Client: The target is a Sigma-70 family RNA polymerase sigma factor from Brevibacillus, possibly just one domain of it. My binder is an antibody Fv.

Target sequence: MTKRKLPPAKAWLEREIADWNTTTFTEYLRDRHAELYGLPYVPARGWRSEQGMIKRMIDEHGTEVVKRFIDGCFRKYKPTRQYPTLTFTFMYTYMRARVLAMVLREEKRVAAEENVLSGDDLAEWL

Starting design: VH: EVQLVESGGGLVQPGGSLRLSCAASGFTFSTYDMNWVRQAPGKGLEWVSYIFYSGDLIYYADSVKGRFTISRDNAKNSLYLQMNSLRAEDTAVYYCAREHYDPEKGLQLPLFLYWGQGTLVTVSS VL: DIVMTQSPLSLPVTPGEPASISCRSSQSLLGGDGKSVLDWYLQKPGQSPQLLIYLASNRASGVPDRFSGSGSGTDFTLKISRVEAEDVGVYYCMQSNLKSTFGQGTRLEIK

This is the structural model for those sequences.
């Protein structure tokens, strides 16, 4: 099997989504978090734990679903004083049931599902 | 019952090579990340290497990087450590350890709840 | 890499008395959710290590409540409120961001 040459794994802007790996997603999370919150990304349980959860999700759903899931989580999460930023551990543990279902439904049909995940919804989950 | 059994230890001269094996049973080996941890006689624990459940992400301690190669064969429920260019400071009991994973919650923590009994590697002239 | 430093390295204790073990990391272990990713293991004589405490303060299943962990960021403490003979062994702190790093170990012995 001959591998084609790819942009560096961290260069998510230059890589096709089909070629994203855990390193690509890690850098994506870091950059999107900094853009949204103006703070460095710090994983909740260390990078090894978060990379493991990302990889398992890639293996189950593919990279495109994982990216849409991450994007949906960032879009729907409303920071609160108690929980001012978002990590992948929180996305995977507490937002997955709702946001992933929305992503998968959207792939199968056109209708946009109205959904808002907020700090109030977060507190209710906790 | 979760079991991890290391083998392949022995006496080897400096510069030599050994291949350690860890046979896993009592769980779905292919879903768990795995680690090697060593302990020199009378000394403390030193983490050696980590491998993803799928085998495609690997980390090494700086002390072994470039000399040791971790691998796994999920079809054989086996973890391996190929040790090359061995040195006296590599003398230790080598443990394999299973990293925690909760498939219901999808939570993965770098915790070692299950360890083998270890295999002794002695590097001596 | 993150260096983990324990003190004391040797801890003789009279049964029934408290014991305290310190662990310091060269970098903050504070995670993005405010919890510190620091674990404690015990290796009893002749045995493989066993998990005692995870995320600085959570006892693993089956660990007696006389064991407690505290601290945050770079400074952590394991306490045993009343040492029993079965607590003899070597205690290690460990961090696992990307790589795992153990402290040097603290040997707890009965006087």
């Amino acid at each position: 099997m001959t591998k084609r040459k790819l942009p560096p794994a961290k260069a998510w802007l230059e890589r096709e989504i089909a070629d994203w790996n855990t390193t690509t997603f890690t850098e994506y999370l870091r950059d999107r978090h900094a853009e949204l919150y103006g703070l460095p990304y710090v994983p909740a349980r260390g990078w090894r734990s978060e990379q493991g959860m990302i990889k398992r999700m890639i293996d189950e759903h593919g990279t495109e679903v994982v990216k849409r899931f991450i994007d949906g989580c960032f879009r729907k999460y409303k920071p609160t004083r108690q929980y001012p930023t978002l990590t992948f551990t929180f996305m995977y543990t507490y937002m997955r049931a709702r946001v992933l279902a929305m992503v998968l439904r959207e792939e199968k049909r056109v209708a946009a599902e109205e959904n808002v995940l907020s700090g109030d919804d977060l507190a209710e989950w906790l | 019952e979760v079991q991890l059994v290391e083998s392949g230890g022995g006496l080897v001269q400096p510069g030599g090579s050994l291949r350690l094996s860890c046979a896993a049973s009592g769980f779905t080996f292919s879903t768990y990340d795995m680690n090697w941890v060593r302990q020199a006689p009378g000394k403390g624990l030193e983490w050696v290497s980590y491998i993803f459940y799928s085998g495609d992400l690997i980390y090494y301690a700086d002390s072994v990087k470039g000399r040791f190669t971790i691998s796994r064969d999920n079809a054989k429920n086996s973890l391996y450590l190929q040790m090359n260019s061995l040195r006296a400071e590599d003398t230790a009991v080598y443990y394999c350890a299973r990293e925690h994973y909760d498939p219901e919650k999808g939570l993965q923590l770098p915790l070692f709840l299950y360890w083998g009994q270890g295999t002794l590697v002695t590097v001596s002239s | 890499d993150i260096v983990m430093t324990q003190s004391p390295l040797s801890l003789p204790v009279t049964p029934g008395e408290p014991a305290s073990i310190s662990c310091r990391s060269s970098q903050s272990l504070l995670g993005g959710d405010g919890k510190s990713v620091l674990d404690w293991y015990l290796q009893k004589p002749g045995q493989s290590p066993q998990l005692l405490i995870y995320l600085a303060s959570n006892r693993a299943s089956g660990v007696p409540d006389r064991f407690s962990g505290s601290g945050s960021g770079t400074d952590f403490t394991l306490k045993i409120s009343r040492v029993e003979a079965e607590d003899v062994g070597v205690y290690y702190c460990m961090q696992s961001n990307l790589k795992s790093t153990f402290g040097q170990g603290t040997r707890l012995e009965i006087k």

Where is the site?

Consultant: It centres on the target's helical stretch from Trp47 to Asp59 and the loop just before it, with the helix carrying Tyr92 and Arg96 alongside. Arg45, Arg48, Lys55 and Arg56 make it strongly basic. Nothing here is measured: all structures and effects on binding are a model's predictions. Numbering runs sequentially along each chain, without an antibody scheme.

Client: The first candidate is VH Q108I, in CDR-H3. Gln108 rests on the target's Gly52 and hydrogen-bonds to Arg56 and, through its backbone, Ser49. Is this an upgrade or a downgrade?

Consultant: A predicted upgrade, and it becomes the running best. Ile108 keeps the backbone bond and packs against the target's Ser49, Gly52, Met53 and Arg56. Covering this patch of helix with a nonpolar side chain seems worth more than the lost hydrogen bond to Arg56.

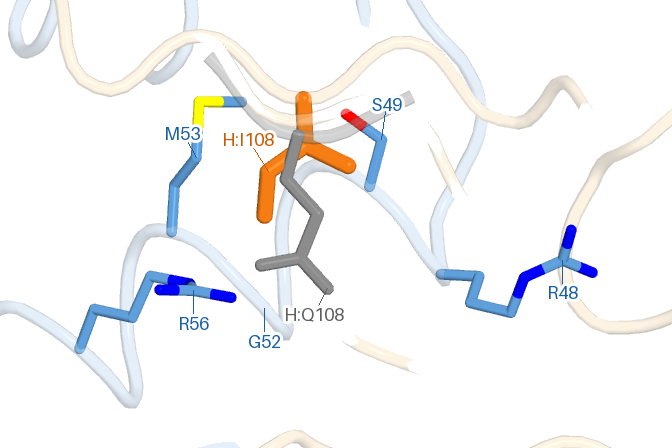
VH Q108I is shown near the target's Ser49, Gly52, Met53 and Arg56, with the old side chain gray, the new one orange and target residues blue. Each close-up shows one of several predicted models, with close polar atoms joined by dashes; the text follows the consensus of the predictions, so the two can differ.

Client: Next is VH Y32Q+D33W. Tyr32 only grazes the target's Arg56, while Asp33 forms a salt bridge with it. Is the change favourable?

Consultant: No, it is predicted to be highly unfavourable. Gln32 makes no lasting contact, and Trp33 lies against the target's Arg48 and Gly52. Trading a salt bridge for bulk probably suits this basic surface poorly, though the two mutations cannot be judged separately.

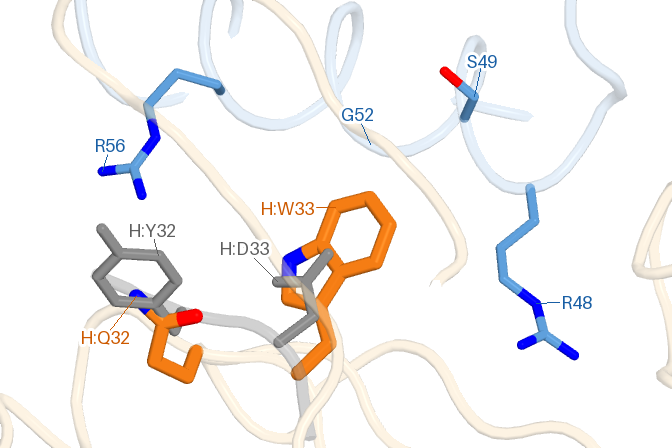
VH Y32Q+D33W is shown with the target's Arg48, Ser49, Gly52 and Arg56.

Client: VH Glu99 forms a salt bridge with the target's Arg48. Would E99K hurt the binder's grip?

Consultant: Yes, predicted binding weakens sharply. The model cannot place this candidate reliably, so it has no contacts to interpret. The likely cause is that a positive charge replaces the arginine's negative partner.

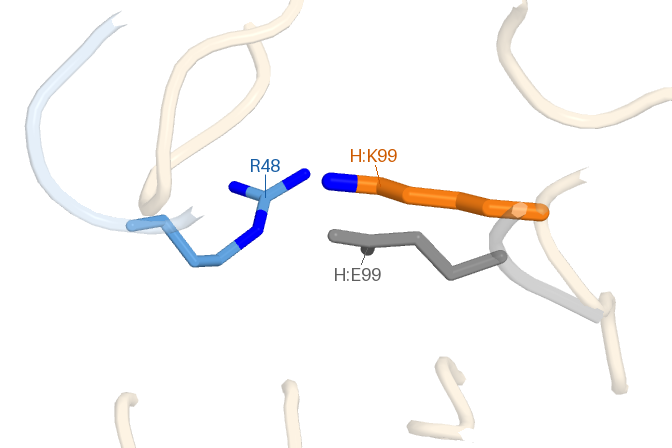
VH E99K is overlaid on the earlier design's pose beside the target's Arg48.

Client: In VH F52L+G106F, Phe52 starts against the target's Gly52, Lys55 and Arg56, and Gly106 skims Met53, Tyr92, Thr93 and Arg96. Does the pair compromise binding relative to the running best?

Consultant: No, it is a predicted improvement, and both mutations join Q108I in the running best. Leu52 retains only the Lys55 contact. Phe106 packs against the target's Tyr92 and Arg96, and its backbone hydrogen-bonds to Thr93, although VH Lys105 loses its backbone bond to Arg96. A ring plausibly covers surface that glycine leaves bare, but either mutation could be responsible.

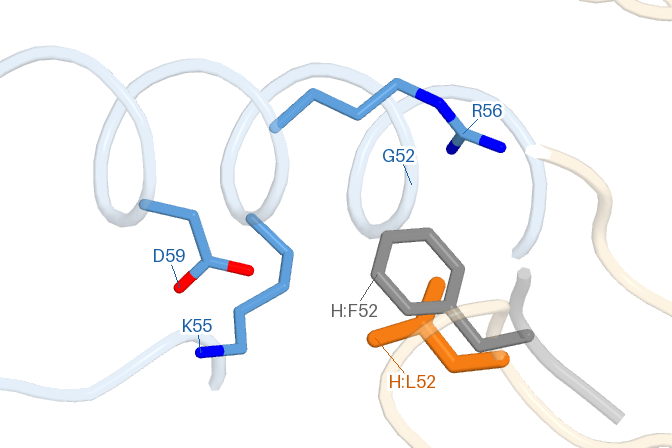
VH F52L is shown with the target's Gly52, Lys55, Arg56 and Asp59.

Client: VH Tyr53 leans on the target's Arg56 and hydrogen-bonds to Asp59, and VL Lys35 sits near the like-charged Arg45. With VH Y53F + VL K35N, would the complex be more or less stable?

Consultant: Much less stable, by prediction. Phe53 packs against Lys55, Arg56 and Asp59 but has no hydroxyl for the hydrogen bond. Asn35 hardly reaches the target's Ala44 and Arg45, and VL Gly32 loses a backbone bond to Val42. Any relief from repulsion appears outweighed, though the blame could lie with either mutation.

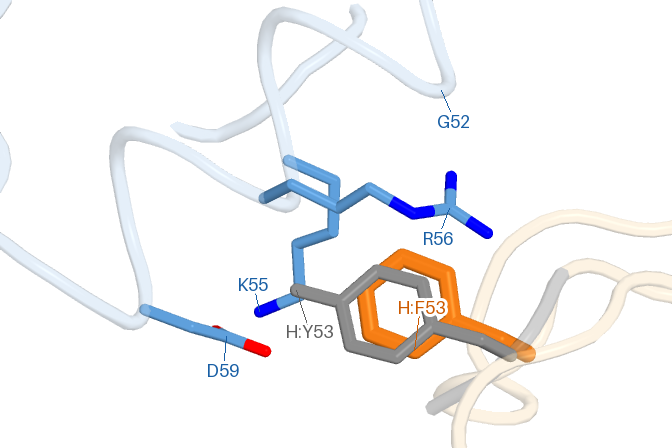
VH Y53F is shown with the target's Gly52, Lys55, Arg56 and Asp59.

Client: VH Tyr50 lies against the target's Arg48. Is Y50A a stronger binder, a weaker binder, or no change?

Consultant: A far weaker binder, as modelled. Alanine scarcely reaches Arg48, the salt bridge from VH Glu99 disappears, and VH Ile108 loses its packing on Ser49 and Gly52. The ring probably holds the arginine where its other partners can meet it.

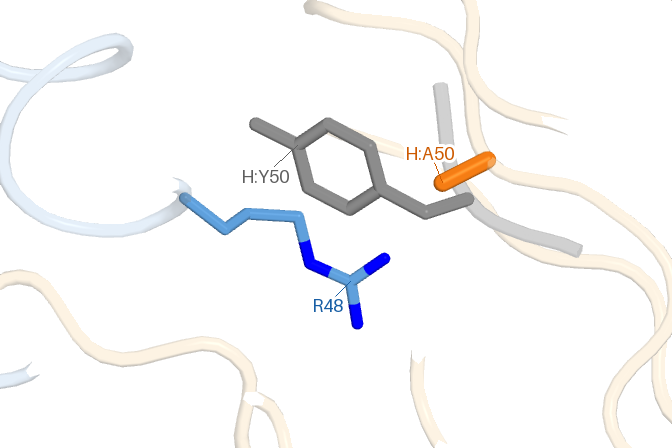
VH Y50A is shown beside the target's Arg48.

Client: VH Pro110 rests on the target's Arg45, and VL Lys99 brushes Arg48. Is VH P110D + VL K99Y an upgrade or a downgrade?

Consultant: A large predicted downgrade. Asp110 gains a salt bridge to Arg48, while Tyr99 remains marginal. However, VH Phe106 loses its bond to Thr93 and Ile108 its contact with Gly52. Proline restricts the backbone, so removing it may unsettle CDR-H3, though the VL mutation could contribute.

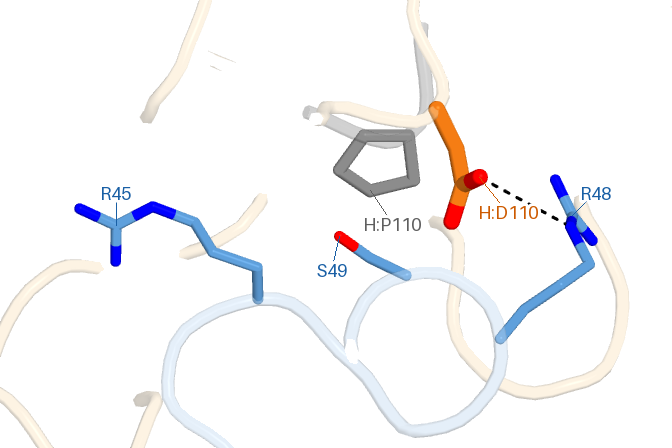
VH P110D is shown with the target's Arg45, Arg48 and Ser49.

Client: What about VH P110Q alone, replacing that same proline against Arg45? Is it favourable?

Consultant: No, the prediction is strongly unfavourable. Gln110 hydrogen-bonds to the target's Arg48 and the backbone of Arg45, and packs against Arg48 and Ser49. Yet VH Ile108 again loses touch with Gly52. Both replacements add polar contacts and fare badly, which suggests that the loop's shape matters more here.

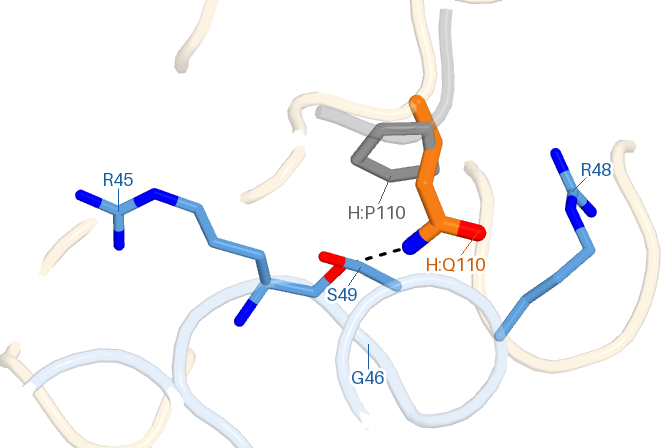
VH P110Q is shown with the target's Arg45, Gly46, Arg48 and Ser49.

Client: VH E99Q + VL K35D changes the glutamate paired with the target's Arg48 and the lysine near Arg45. Would it hurt the grip?

Consultant: Yes, binding is predicted to suffer greatly, and no trustworthy pose emerges. An aspartate near Arg45 looks sensible on charge alone, but glutamine cannot form a salt bridge with Arg48. Together with E99K, this points to a need for the acid at VH 99, although the effect of K35D by itself is unknown.

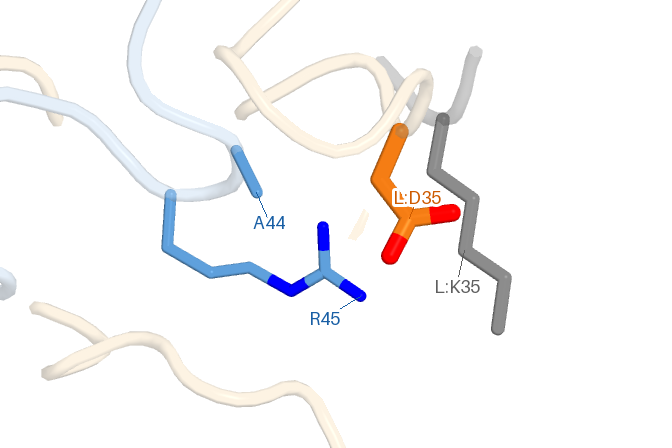
VL K35D is overlaid on the earlier design's pose beside the target's Ala44 and Arg45.

Client: VH Leu107 lightly touches the target's Met53, Thr89, Tyr92 and Thr93. Does L107R compromise binding?

Consultant: No, it roughly matches the running best in predicted binding, and leucine stays. Arg107 merely grazes Thr93. With so little contact either way, the position probably has room for a charge.

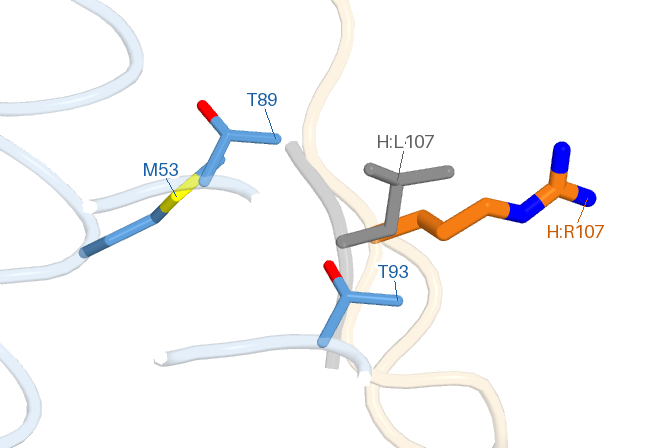
VH L107R is shown with the target's Met53, Thr89 and Thr93.

Client: Consider VH Y53F+F106P. Tyr53 contacts the target's Arg56 and Asp59, while Phe106 covers Tyr92 and Arg96 and bonds to Thr93. More or less stable?

Consultant: The modelled complex is far less stable. Phe53 packs against Lys55 and Arg56 without bonding to Asp59. Pro106 touches Tyr92 and Thr93 but loses both the Arg96 contact and the backbone bond, and VH Ile108 loses its bond to Ser49. Both candidates containing Y53F fare poorly, which hints that the hydroxyl matters, but each includes another mutation.

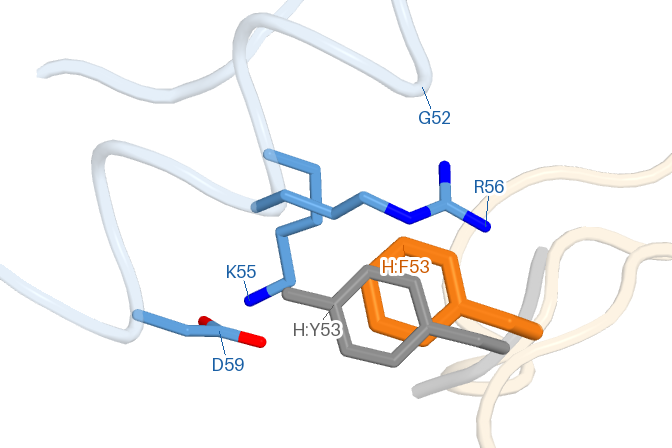
VH Y53F is shown in this candidate with the target's Gly52, Lys55, Arg56 and Asp59.

Client: VH Asp56 packs against the target's Lys55 and forms a salt bridge with it. Is D56E stronger, weaker, or no change?

Consultant: Essentially no predicted change, so aspartate stays. Glu56 keeps both interactions while coming near the target's like-charged Asp59. Either acid seems able to serve the lysine.

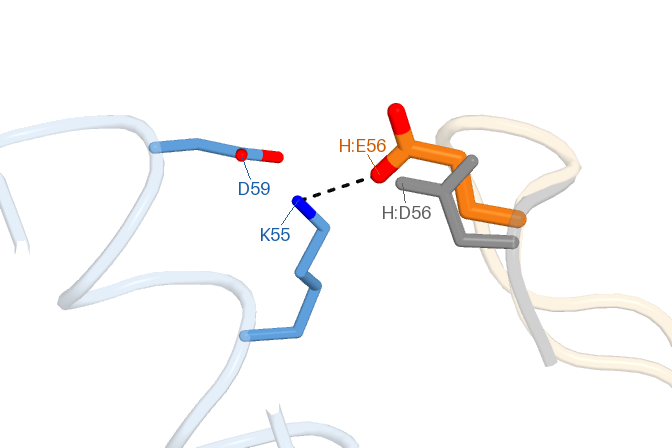
VH D56E is shown with the target's Lys55 and Asp59.

Client: In VH S54T+I108M, Ser54 starts at the fringe of the target's Lys55 and Asp59. Ile108 covers Ser49, Gly52, Met53 and Arg56, with a backbone bond to Ser49. Upgrade or downgrade?

Consultant: Neither; the prediction is a sideways move, and it is not carried forward. Thr54 stays peripheral. Met108 packs against Ser49, Met53 and Arg56 but loses Gly52 and the backbone bond, while VH Tyr101 gains a hydrogen bond to Tyr92. The patch appears to accept another nonpolar side chain.

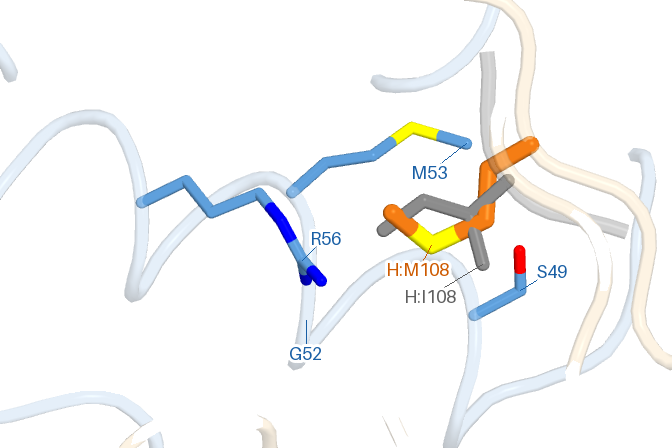
VH I108M is shown with the target's Ser49, Gly52, Met53 and Arg56.

Client: VH Thr31 bonds to the target's Arg56 through its backbone, and VH Leu57 rests on Gln51. Is T31V+L57I favourable?

Consultant: It is predicted to be neutral, so the running best stands. Val31 keeps the bond, as one might expect for a backbone contact. Ile57 packs against the target's Thr22 instead of Gln51, apparently an even exchange.

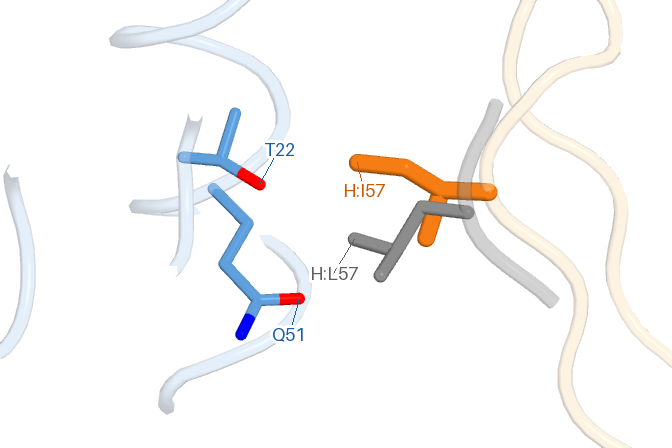
VH L57I is shown with the target's Thr22 and Gln51.

Client: Which design is best overall?

Consultant: The one carrying VH F52L+G106F+Q108I. It is predicted to bind far better than the start, with a confidently modelled interface.

Final design: VH: EVQLVESGGGLVQPGGSLRLSCAASGFTFSTYDMNWVRQAPGKGLEWVSYILYSGDLIYYADSVKGRFTISRDNAKNSLYLQMNSLRAEDTAVYYCAREHYDPEKFLILPLFLYWGQGTLVTVSS VL: DIVMTQSPLSLPVTPGEPASISCRSSQSLLGGDGKSVLDWYLQKPGQSPQLLIYLASNRASGVPDRFSGSGSGTDFTLKISRVEAEDVGVYYCMQSNLKSTFGQGTRLEIK

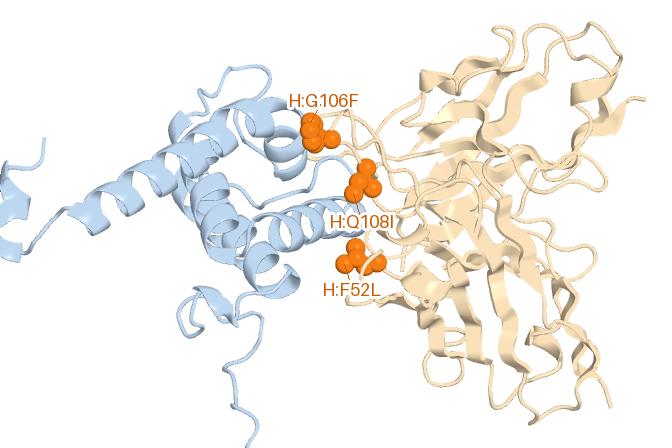
The whole final complex is shown with the target pale blue, the binder pale orange and the side chains that differ from the start as orange spheres.

Client: So what does this target want from a binder?

Consultant: The predictions favour acids facing its basic helix: VH Glu99 for Arg48, Asp33 for Arg56, and either acid at VH 56 for Lys55. They also favour the VH Tyr50 ring against Arg48, proline at VH 110, and a nonpolar side chain at VH 108 near Met53. Support for VH Asp33, Tyr53, Leu52 and Phe106 comes from paired mutations, so it is less certain. VL Gly32, Asp33, Asn97 and Leu98 hold the target from Val42 to Arg48 in the model, though no candidate varies them.

VH 107 tolerates arginine, and VH 31, 54 and 57 appear to accept conservative swaps. The predictions argue against removing the acids, shrinking VH Tyr50, or trading VH Pro110 for extra polar contacts.